# Mutating an antibody Fv against a bacterial DUF4911 protein

The target, a bacterial DUF4911 domain-containing protein: MPINETKIYHIKVIRNDISYLRWTIESYDGMAVVSTLDPKAALLEIKVAAGCENIFINLIRSLIQHEHIQIDLGCNIL

The starting antibody Fv: VH: EVKLLESGPGLVAPSESLSITCTISGFDAEFAILSWIRQPPGKGLEWLGVIFFAKKTAFNSLFKSRLSITRDNSKSQVFLEMDSLQTDDTAMYYCAKITRNFEFAYWGQGTSVTVSS VL: EIVMTQSPKFMSTSIGDRVNITCKATQNVGNRVTWYQQKPGQSPQALIFLVSQRATGVPARFTGSGSGTDFTLTINNVKSEDLADYFCLQATFFTSTFGSGTKLEIK

Here is the predicted structure of the unmutated complex.
């Protein structure tokens, strides 16, 4: 188990939502870095800073629940 | 449903400051991205600035030196402060919520501010 | 900063006509362009988002087109209820910019 300097998430979204997702995540200074791994598949890598995991997860839940963004998280993130 | 309600002073004397409150309901205030937009009488829309979840702000460069936008999530409120008002700052002031389509889908009714001596 | 140059400022047209309103951005804004309609005494309402996608309840006679820096709102078969002010908006980064607006009236 790493000492948890950074935790990495891989997520898939609808292509049209990539920019909005990046925009909202990057509004948190120092929380996370977003990279597009496969733009055609809309597969993203999100590197979340240590101690920011809870707010990142809560942001993702809010985007799903209140903005109805389809986010494919792999099992057990939410 | 998302509702936004602006509350402001109505009248302000020249050179004084403006403070307007936007109260949010029907949405988790912690995760609301809100912009302030104004419309002088008979004129177009002017985007003033935005506040994000983590209190990051960005401003229209023409107004940046006079603006402050802050939030109090425990009260579900966002605040616009503007300094050194002049008569051409007379306008309807709106708060508006941006959504996933990069559109302002929710607008308050607006609050009228008149700057006169 | 990104400036949206909207034209014309004023347009007088007849019912049944086709109207084009343009916005030009000072730099590439991708597809994050929205068109708003504002009727007298009302808050603005979105017509077209993401350049060409109609908002819910917007008639098919409203269409949007363009890319990069040049964008157009087209109103086909103008009707009396289309008399309003129209604004483009870009929202590419952390800031947004409205075009100066177009007042549409009937002759």
């Amino acid at each position: 188990m790493p000492i948890n300097e950074t935790k990495i998430y891989h997520i898939k979204v609808i292509r049209n939502d990539i920019s909005y997702l990046r925009w909202t995540i990057e509004s948190y200074d120092g929380m996370a870095v977003v990279s597009t791994l496969d733009p055609k598949a809309a597969l993203l890598e999100i590197k979340v800073a240590a101690g920011c995991e809870n707010i990142f997860i809560n942001l993702i839940r809010s985007l799903i629940q209140h903005e109805h963004i389809q986010i494919d998280l792999g099992c057990n993130i939410l | 449903e998302v509702k936004l309600l602006e509350s402001g002073p109505g009248l302000v004397a020249p050179s004084e400051s403006l403070s307007i409150t936007c109260t949010i309901s029907g949405f988790d205030a912690e995760f609301a991205i809100l912009s302030w937009i104004r419309q002088p009488p008979g004129k177009g829309l002017e985007w003033l600035g935005v506040i994000f979840f983590a209190k990051k702000t960005a401003f229209n460069s023409l107004f940046k030196s006079r603006l402050s936008i802050t939030r109090d999530n425990s009260k579900s409120q966002v605040f616009l402060e503007m300094d050194s008002l002049q008569t051409d700052d007379t306008a309807m002031y709106y708060c508006a919520k941006i959504t996933r389509n990069f559109e302002f889908a929710y607008w308050g009714q607006g609050t009228s501010v008149t700057v006169s001596s | 900063e990104i400036v949206m140059t909207q034209s014309p400022k004023f347009m007088s047209t007849s019912i049944g006509d086709r109207v084009n309103i343009t916005c030009k951005a000072t730099q590439n804004v991708g597809n994050r362009v929205t068109w708003y309609q504002q009727k007298p005494g009302q808050s603005p309402q979105a017509l077209i988002f993401l350049v060409s996608q109609r908002a819910t309840g917007v008639p098919a006679r409203f269409t949007g087109s363009g890319s990069g820096t040049d964008f157009t709102l087209t109103i086909n078969n103008v009707k009396s209820e289309d008399l309003a002010d129209y604004f483009c908006l870009q929202a590419t980064f952390f800031t947004s910019t409205f075009g100066s607006g177009t007042k549409l009236e009937i002759k």

The site was largely helical. One stretch of the target presented Asp17, Tyr20, Trp23 and Thr24, and another Leu59, Ser62, His66 and Glu67, with loop residues such as Tyr28 and Ile69 alongside. Antibody residues are labelled VH or VL and numbered sequentially along each chain; unlabelled residues belong to the target.

All structures and outcomes here were predicted by computer, and none was measured.

## VH Phe27Leu

VH Phe27, in CDR-H1, rested against His66. Replacing it with leucine greatly improved predicted binding, and this mutant became the working design.

The leucine only grazed His66 and Glu67. Elsewhere, VH Phe53 left Thr24, but VH Asp28 reached Ser62, and VH Lys97 gained a hydrogen bond to Tyr20 and a salt bridge to Glu67. The smaller side chain may have let its neighbours settle closer to the target.

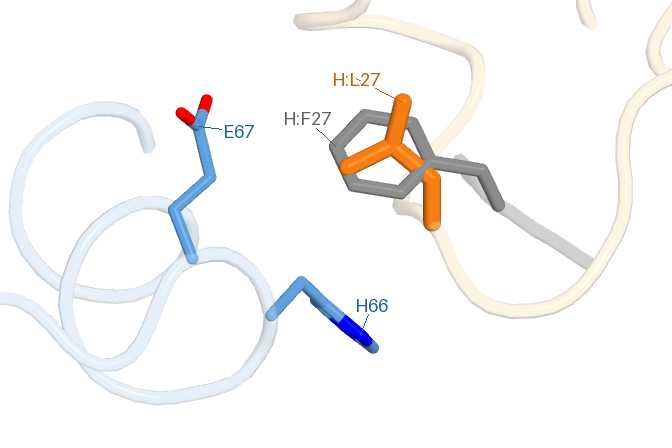
VH Phe27Leu beside His66 and Glu67, with the old side chain in gray, the new one in orange and target residues in blue. Throughout, dashed lines are the polar contacts of just the one model drawn; some don't hold up in repeat predictions, and the text doesn't count them.

## VH Phe52Asn

In CDR-H2, VH Phe52 lay against Trp23 and Ser27. The asparagine mutant ranked far lower and was dropped.

It could not be placed reliably on the target. A small polar amide is probably a poor substitute for a phenyl ring against the broad face of a tryptophan.

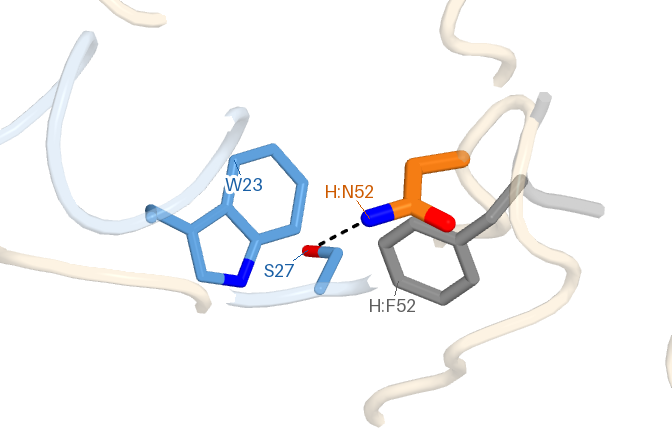
VH Phe52Asn with Trp23 and Ser27.

## VH Ala58Tyr

VH Ala58, also in CDR-H2, had no consistent contact with the target. Tyrosine here was predicted to weaken binding, so alanine stayed.

The tyrosine found no steady partner either, leaving the contacts unable to explain the loss.

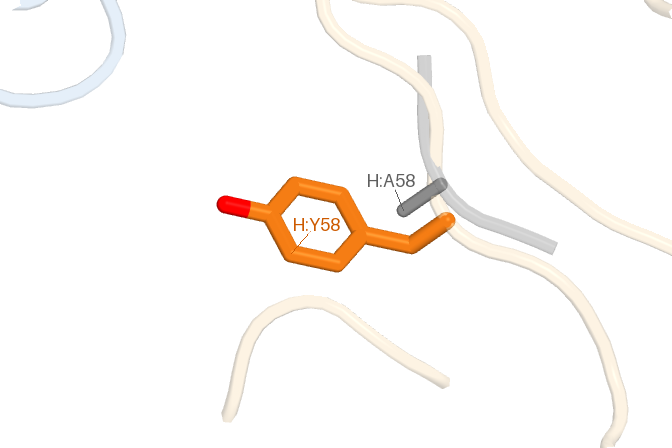
VH Ala58Tyr, with no target residue near enough to draw.

## VH Leu27Lys

This mutation put lysine in place of VH Leu27, which lightly brushed His66 and Glu67. Predicted binding was sharply reduced, and the leucine was retained.

No dependable complex emerged. Although nearby Glu67 might seem to invite a positive charge, VH Lys97 already paired with it, and a second lysine may have disturbed that arrangement or the loop's own packing.

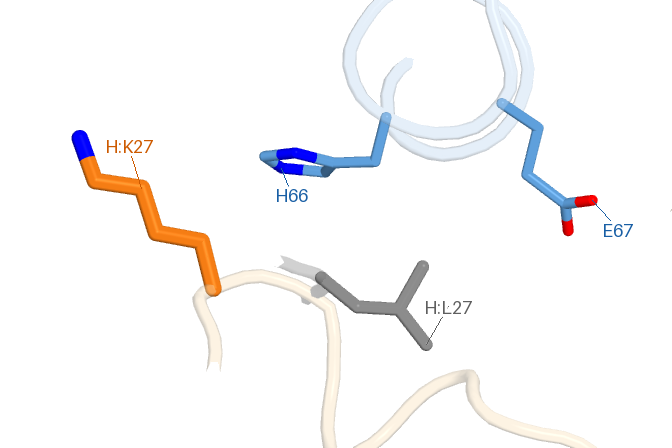
VH Leu27Lys near His66 and Glu67.

## VH Asp28Glu + VH Phe31Asn

Both positions lay in CDR-H1, where VH Asp28 touched Ser62 and His66, and VH Phe31 covered Ile55, Asn58, Leu59 and Ser62. The double mutant ranked far below the working design and was set aside.

Its binding mode was uncertain. Stripping a ring from a partly hydrophobic helix face was a plausible cause, though this mutant alone could not separate the mutations.

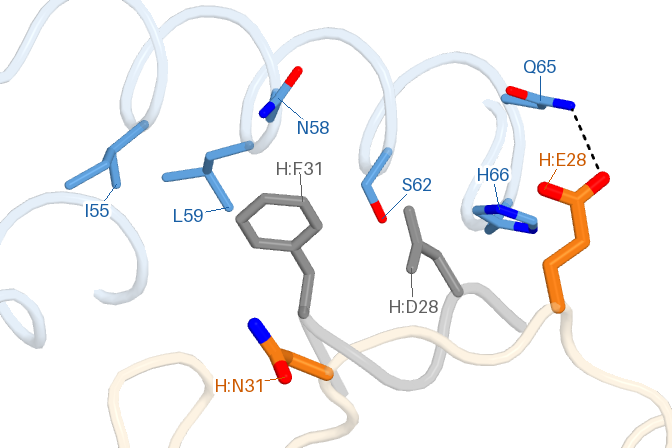
VH Asp28Glu + VH Phe31Asn facing Ile55, Asn58, Leu59, Ser62 and His66.

## VH Asp28Glu + VH Phe31Trp

The same glutamate was next paired with tryptophan, replacing the same residues along the helix from Ile55 to His66. Predicted binding was essentially unchanged, and the working design stood.

VH Glu28 made no lasting contact, while VH Trp31 spanned Asn58, Leu59, Ser62 and His66. A few neighbours gained packing, and VH Lys97 lost its hydrogen bond to Tyr20. Since this mutant and the previous one differed only at VH 31, asparagine accounted for the gap, suggesting that this helix favored a large ring.

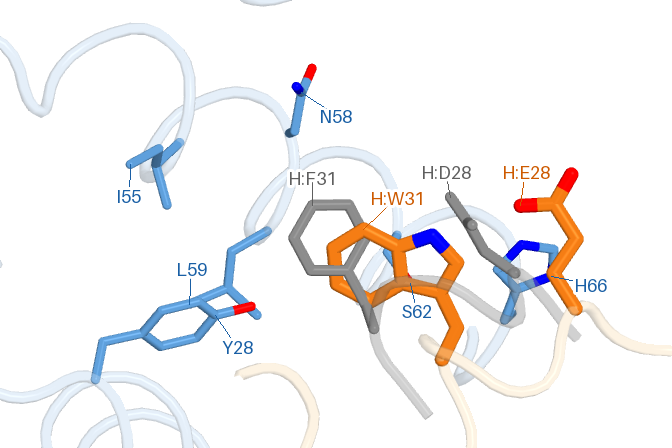
VH Asp28Glu + VH Phe31Trp along Asn58, Leu59, Ser62 and His66.

## VH Lys97Tyr

At the base of CDR-H3, VH Lys97 bonded to both Tyr20 and Glu67. Tyrosine was expected to reduce affinity severely and was not adopted.

The mutant had no trustworthy position on the target. A neutral, rigid ring cannot form the salt bridge, and it may also have crowded the site.

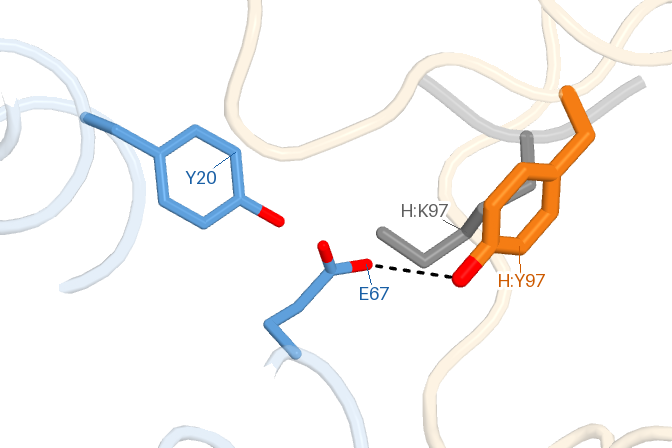
VH Lys97Tyr with Tyr20 and Glu67.

## VH Ile33His + VL Phe93Ser

VH Ile33 in CDR-H1 leaned on Trp23, and VL Phe93 in CDR-L3 hydrogen-bonded to that residue through its own backbone. Together, the mutations improved predicted binding and were carried forward.

VH His33 kept the Trp23 contact while adding packing and a hydrogen bond to Thr24. VL Ser93 preserved the backbone bond, and VH Phe53 and VH Lys56 picked up Thr24 and Ser27, respectively. A ring that can also hydrogen-bond seems well suited to a threonine, but neither mutation was tested alone.

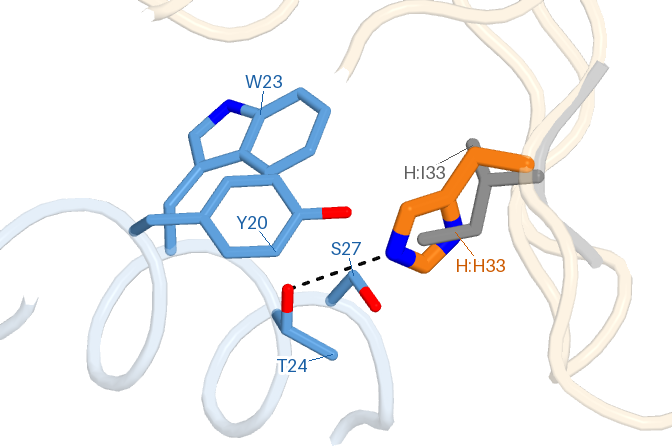
VH Ile33His among Tyr20, Trp23, Thr24 and Ser27.

## VH Phe53Leu + VH Ile98Val

VH Phe53 in CDR-H2 reached Thr24, Tyr28, Ile55 and Leu59, while VH Ile98 in CDR-H3 touched Trp23. Shrinking both left the ranking about level, so the pair was not kept.

VH Leu53 held only Tyr28, and VH Val98 traded Trp23 for a backbone hydrogen bond to Tyr20. VH Asp28 lost its contacts as other residues met His66 and Glu67. Gains and losses may have cancelled.

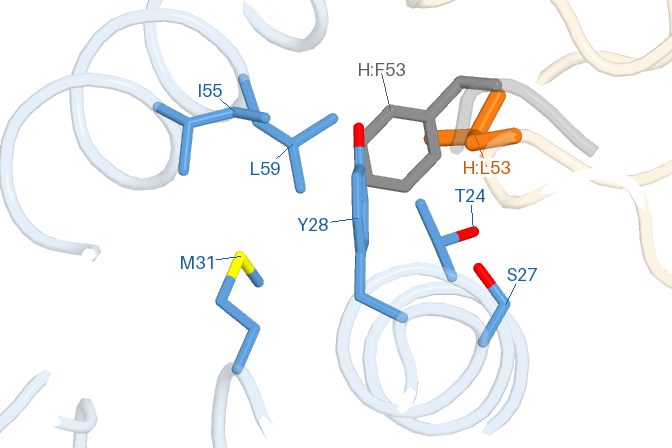
VH Phe53Leu near Thr24, Tyr28, Ile55 and Leu59.

## VL Leu50Tyr + VL Ser93Trp

VL Leu50 in CDR-L2 had no stable target contact, and VL Ser93 bonded to Trp23 through its backbone. Installing the two aromatics made little difference to predicted binding, and neither was retained.

VL Tyr50 hydrogen-bonded to the backbone of Asn16, while VH Lys56 lost its packing on Ser27. VL Trp93 made the same bond as serine and phenylalanine had, as one might expect of a main-chain interaction.

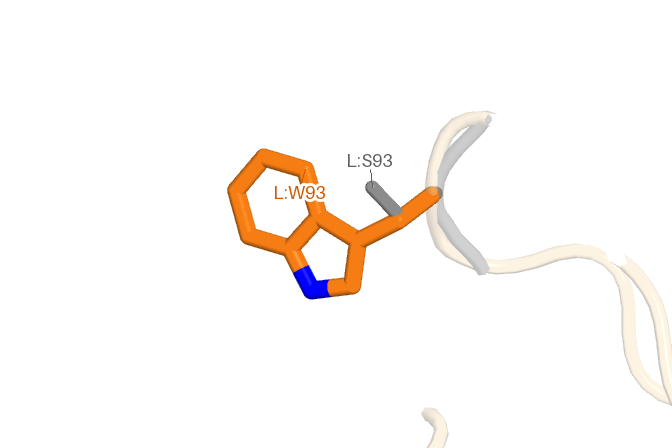
VL Ser93Trp, with no target residue close enough to show.

## VH Ile98Val + VH Thr99Leu

In CDR-H3, VH Ile98 sat against Trp23 and VH Thr99 just skimmed Tyr20. This pair was predicted to strengthen binding and joined the working design.

Both new side chains made only glancing contact with Tyr20 and Glu67. However, VH His33 shifted from Trp23 to Tyr20, VL Phe94 gained Tyr20 while leaving Ser27, and VL Arg32 bonded to the Asn16 backbone. The VL Ser93 bond disappeared. The benefit may have come from reseating the loops around Tyr20, with each mutation's share unresolved.

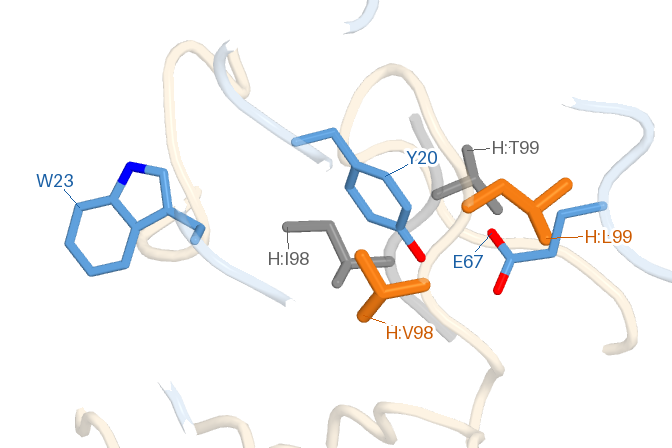
VH Ile98Val + VH Thr99Leu near Tyr20, Trp23 and Glu67.

## VH Asp28Pro + VH Phe53Leu

VH Asp28 now touched His66, and VH Phe53 lay across Thr24, Tyr28 and Leu59. The mutant ranked lower and was discarded.

The proline scarcely reached His66, VH Leu53 again kept only Tyr28, and VH Phe31 lost Ile55. Thinner packing or a stiffened CDR-H1 could have been responsible. Leucine had been tolerated in another pairing, so it could not be blamed alone.

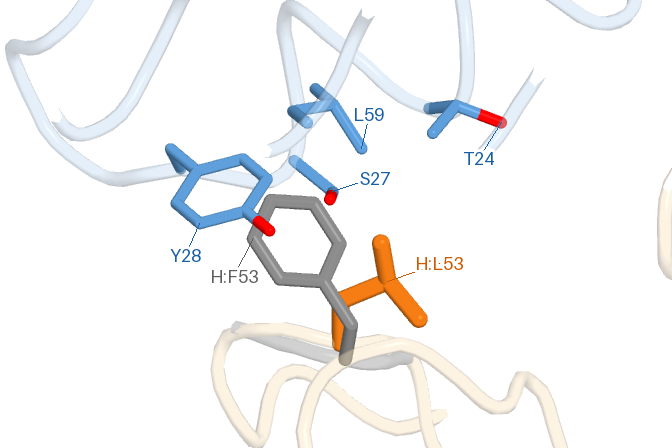
VH Phe53Leu beside Thr24, Ser27, Tyr28 and Leu59.

## VH Leu27Tyr + VH Phe102Ile

By this point VH Leu27 was nestled against His66, while VH Phe102 in CDR-H3 covered Ser19 and Tyr20. Predicted binding fell steeply with these mutations, and the working design was left alone.

No convincing bound structure resulted. Tyrosine restored bulk where leucine had outranked phenylalanine, and isoleucine removed a ring from Tyr20. Either could have been costly.

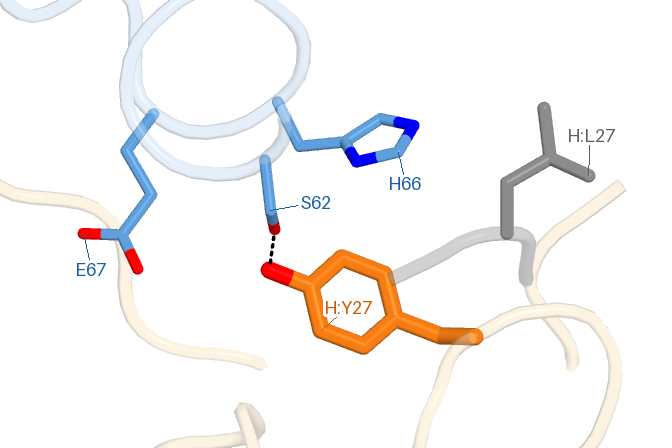
VH Leu27Tyr near Ser62, His66 and Glu67.

## VH Leu99Ala + VH Arg100Phe

VH Leu99 only brushed Tyr20 and Glu67. Its CDR-H3 neighbour VH Arg100 formed a salt bridge with Asp17, lay against Tyr20 and Ile69, and hydrogen-bonded to the His68 backbone. The double mutation was expected to reduce affinity greatly and went no further.

The mutant's placement was unreliable. Phenylalanine may have fitted poorly among these polar groups, or alanine may have left the loop unsupported.

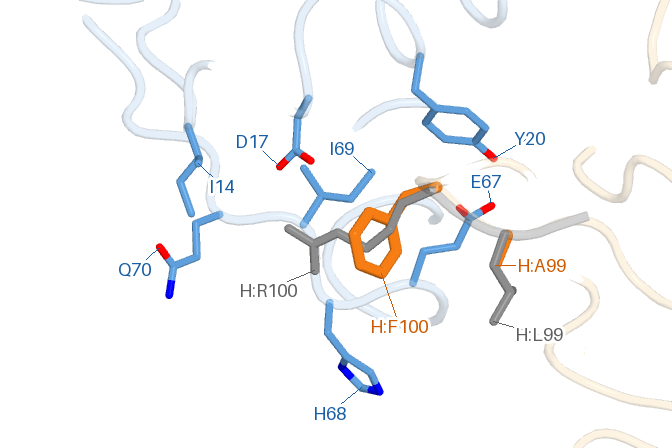
VH Leu99Ala + VH Arg100Phe amid Asp17, Tyr20, Glu67, His68 and Ile69.

## VH Arg100Lys + VL Thr95Ile

Here lysine replaced VH Arg100, with its contacts to Asp17, Tyr20, His68 and Ile69, and isoleucine replaced VL Thr95, a CDR-L3 residue with no steady partner. Predicted binding held about even, and the working design remained.

VL Ile95 likewise found no partner. VH Lys100 still lay along Tyr20 and Ile69 but made neither of the polar bonds. A long, flexible, positive side chain may therefore have mattered more than those particular bonds.

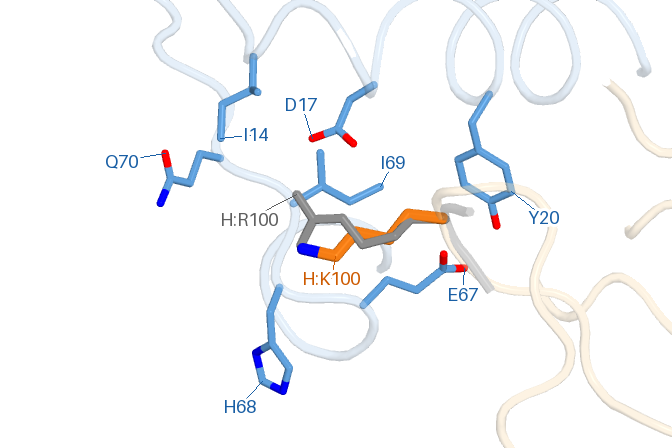
VH Arg100Lys with Asp17, Tyr20, His68 and Ile69.

## The resulting design

The best design overall: VH: EVKLLESGPGLVAPSESLSITCTISGLDAEFAHLSWIRQPPGKGLEWLGVIFFAKKTAFNSLFKSRLSITRDNSKSQVFLEMDSLQTDDTAMYYCAKVLRNFEFAYWGQGTSVTVSS VL: EIVMTQSPKFMSTSIGDRVNITCKATQNVGNRVTWYQQKPGQSPQALIFLVSQRATGVPARFTGSGSGTDFTLTINNVKSEDLADYFCLQATSFTSTFGSGTKLEIK

It carried VH Phe27Leu + VH Ile33His + VH Ile98Val + VH Thr99Leu + VL Phe93Ser. It ranked far above the starting Fv, with a confidently predicted interface.

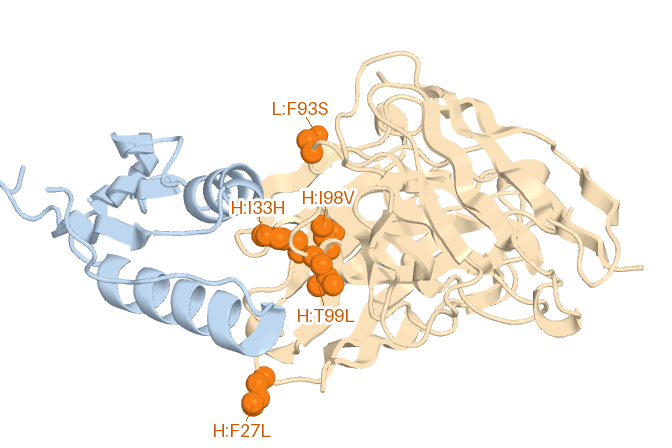
The whole final complex, with the target in pale blue, the Fv in pale orange and side chains that differ from the start as orange spheres.

## What this target wants from a binder

The predictions favored aromatic cover for the helices: VH Phe52 on Trp23, and phenylalanine or tryptophan at VH 31 over Leu59 and Ser62. VH Phe53 on Tyr28, VH Phe102 on Tyr20 and VL Phe94 on Tyr20 and Trp23 extended that cover, though their individual importance was not established.

They also favored positive side chains at VH 97, opposite Glu67, and VH 100, along Tyr20 and Ile69, where arginine or lysine served. Near His66, compact, nonpolar leucine was preferred at VH 27. Histidine against Thr24 at VH 33 ranked higher together with serine at VL 93, as did valine and leucine together at VH 98 and 99.

The models argued against asparagine at VH 31 or 52, lysine or phenylalanine at VH 27, and tyrosine at VH 58 or 97. Ring swaps at VH 100 and 102 also warranted caution, though each came with a second mutation. Adding bulk at positions with no steady target contact brought no predicted benefit.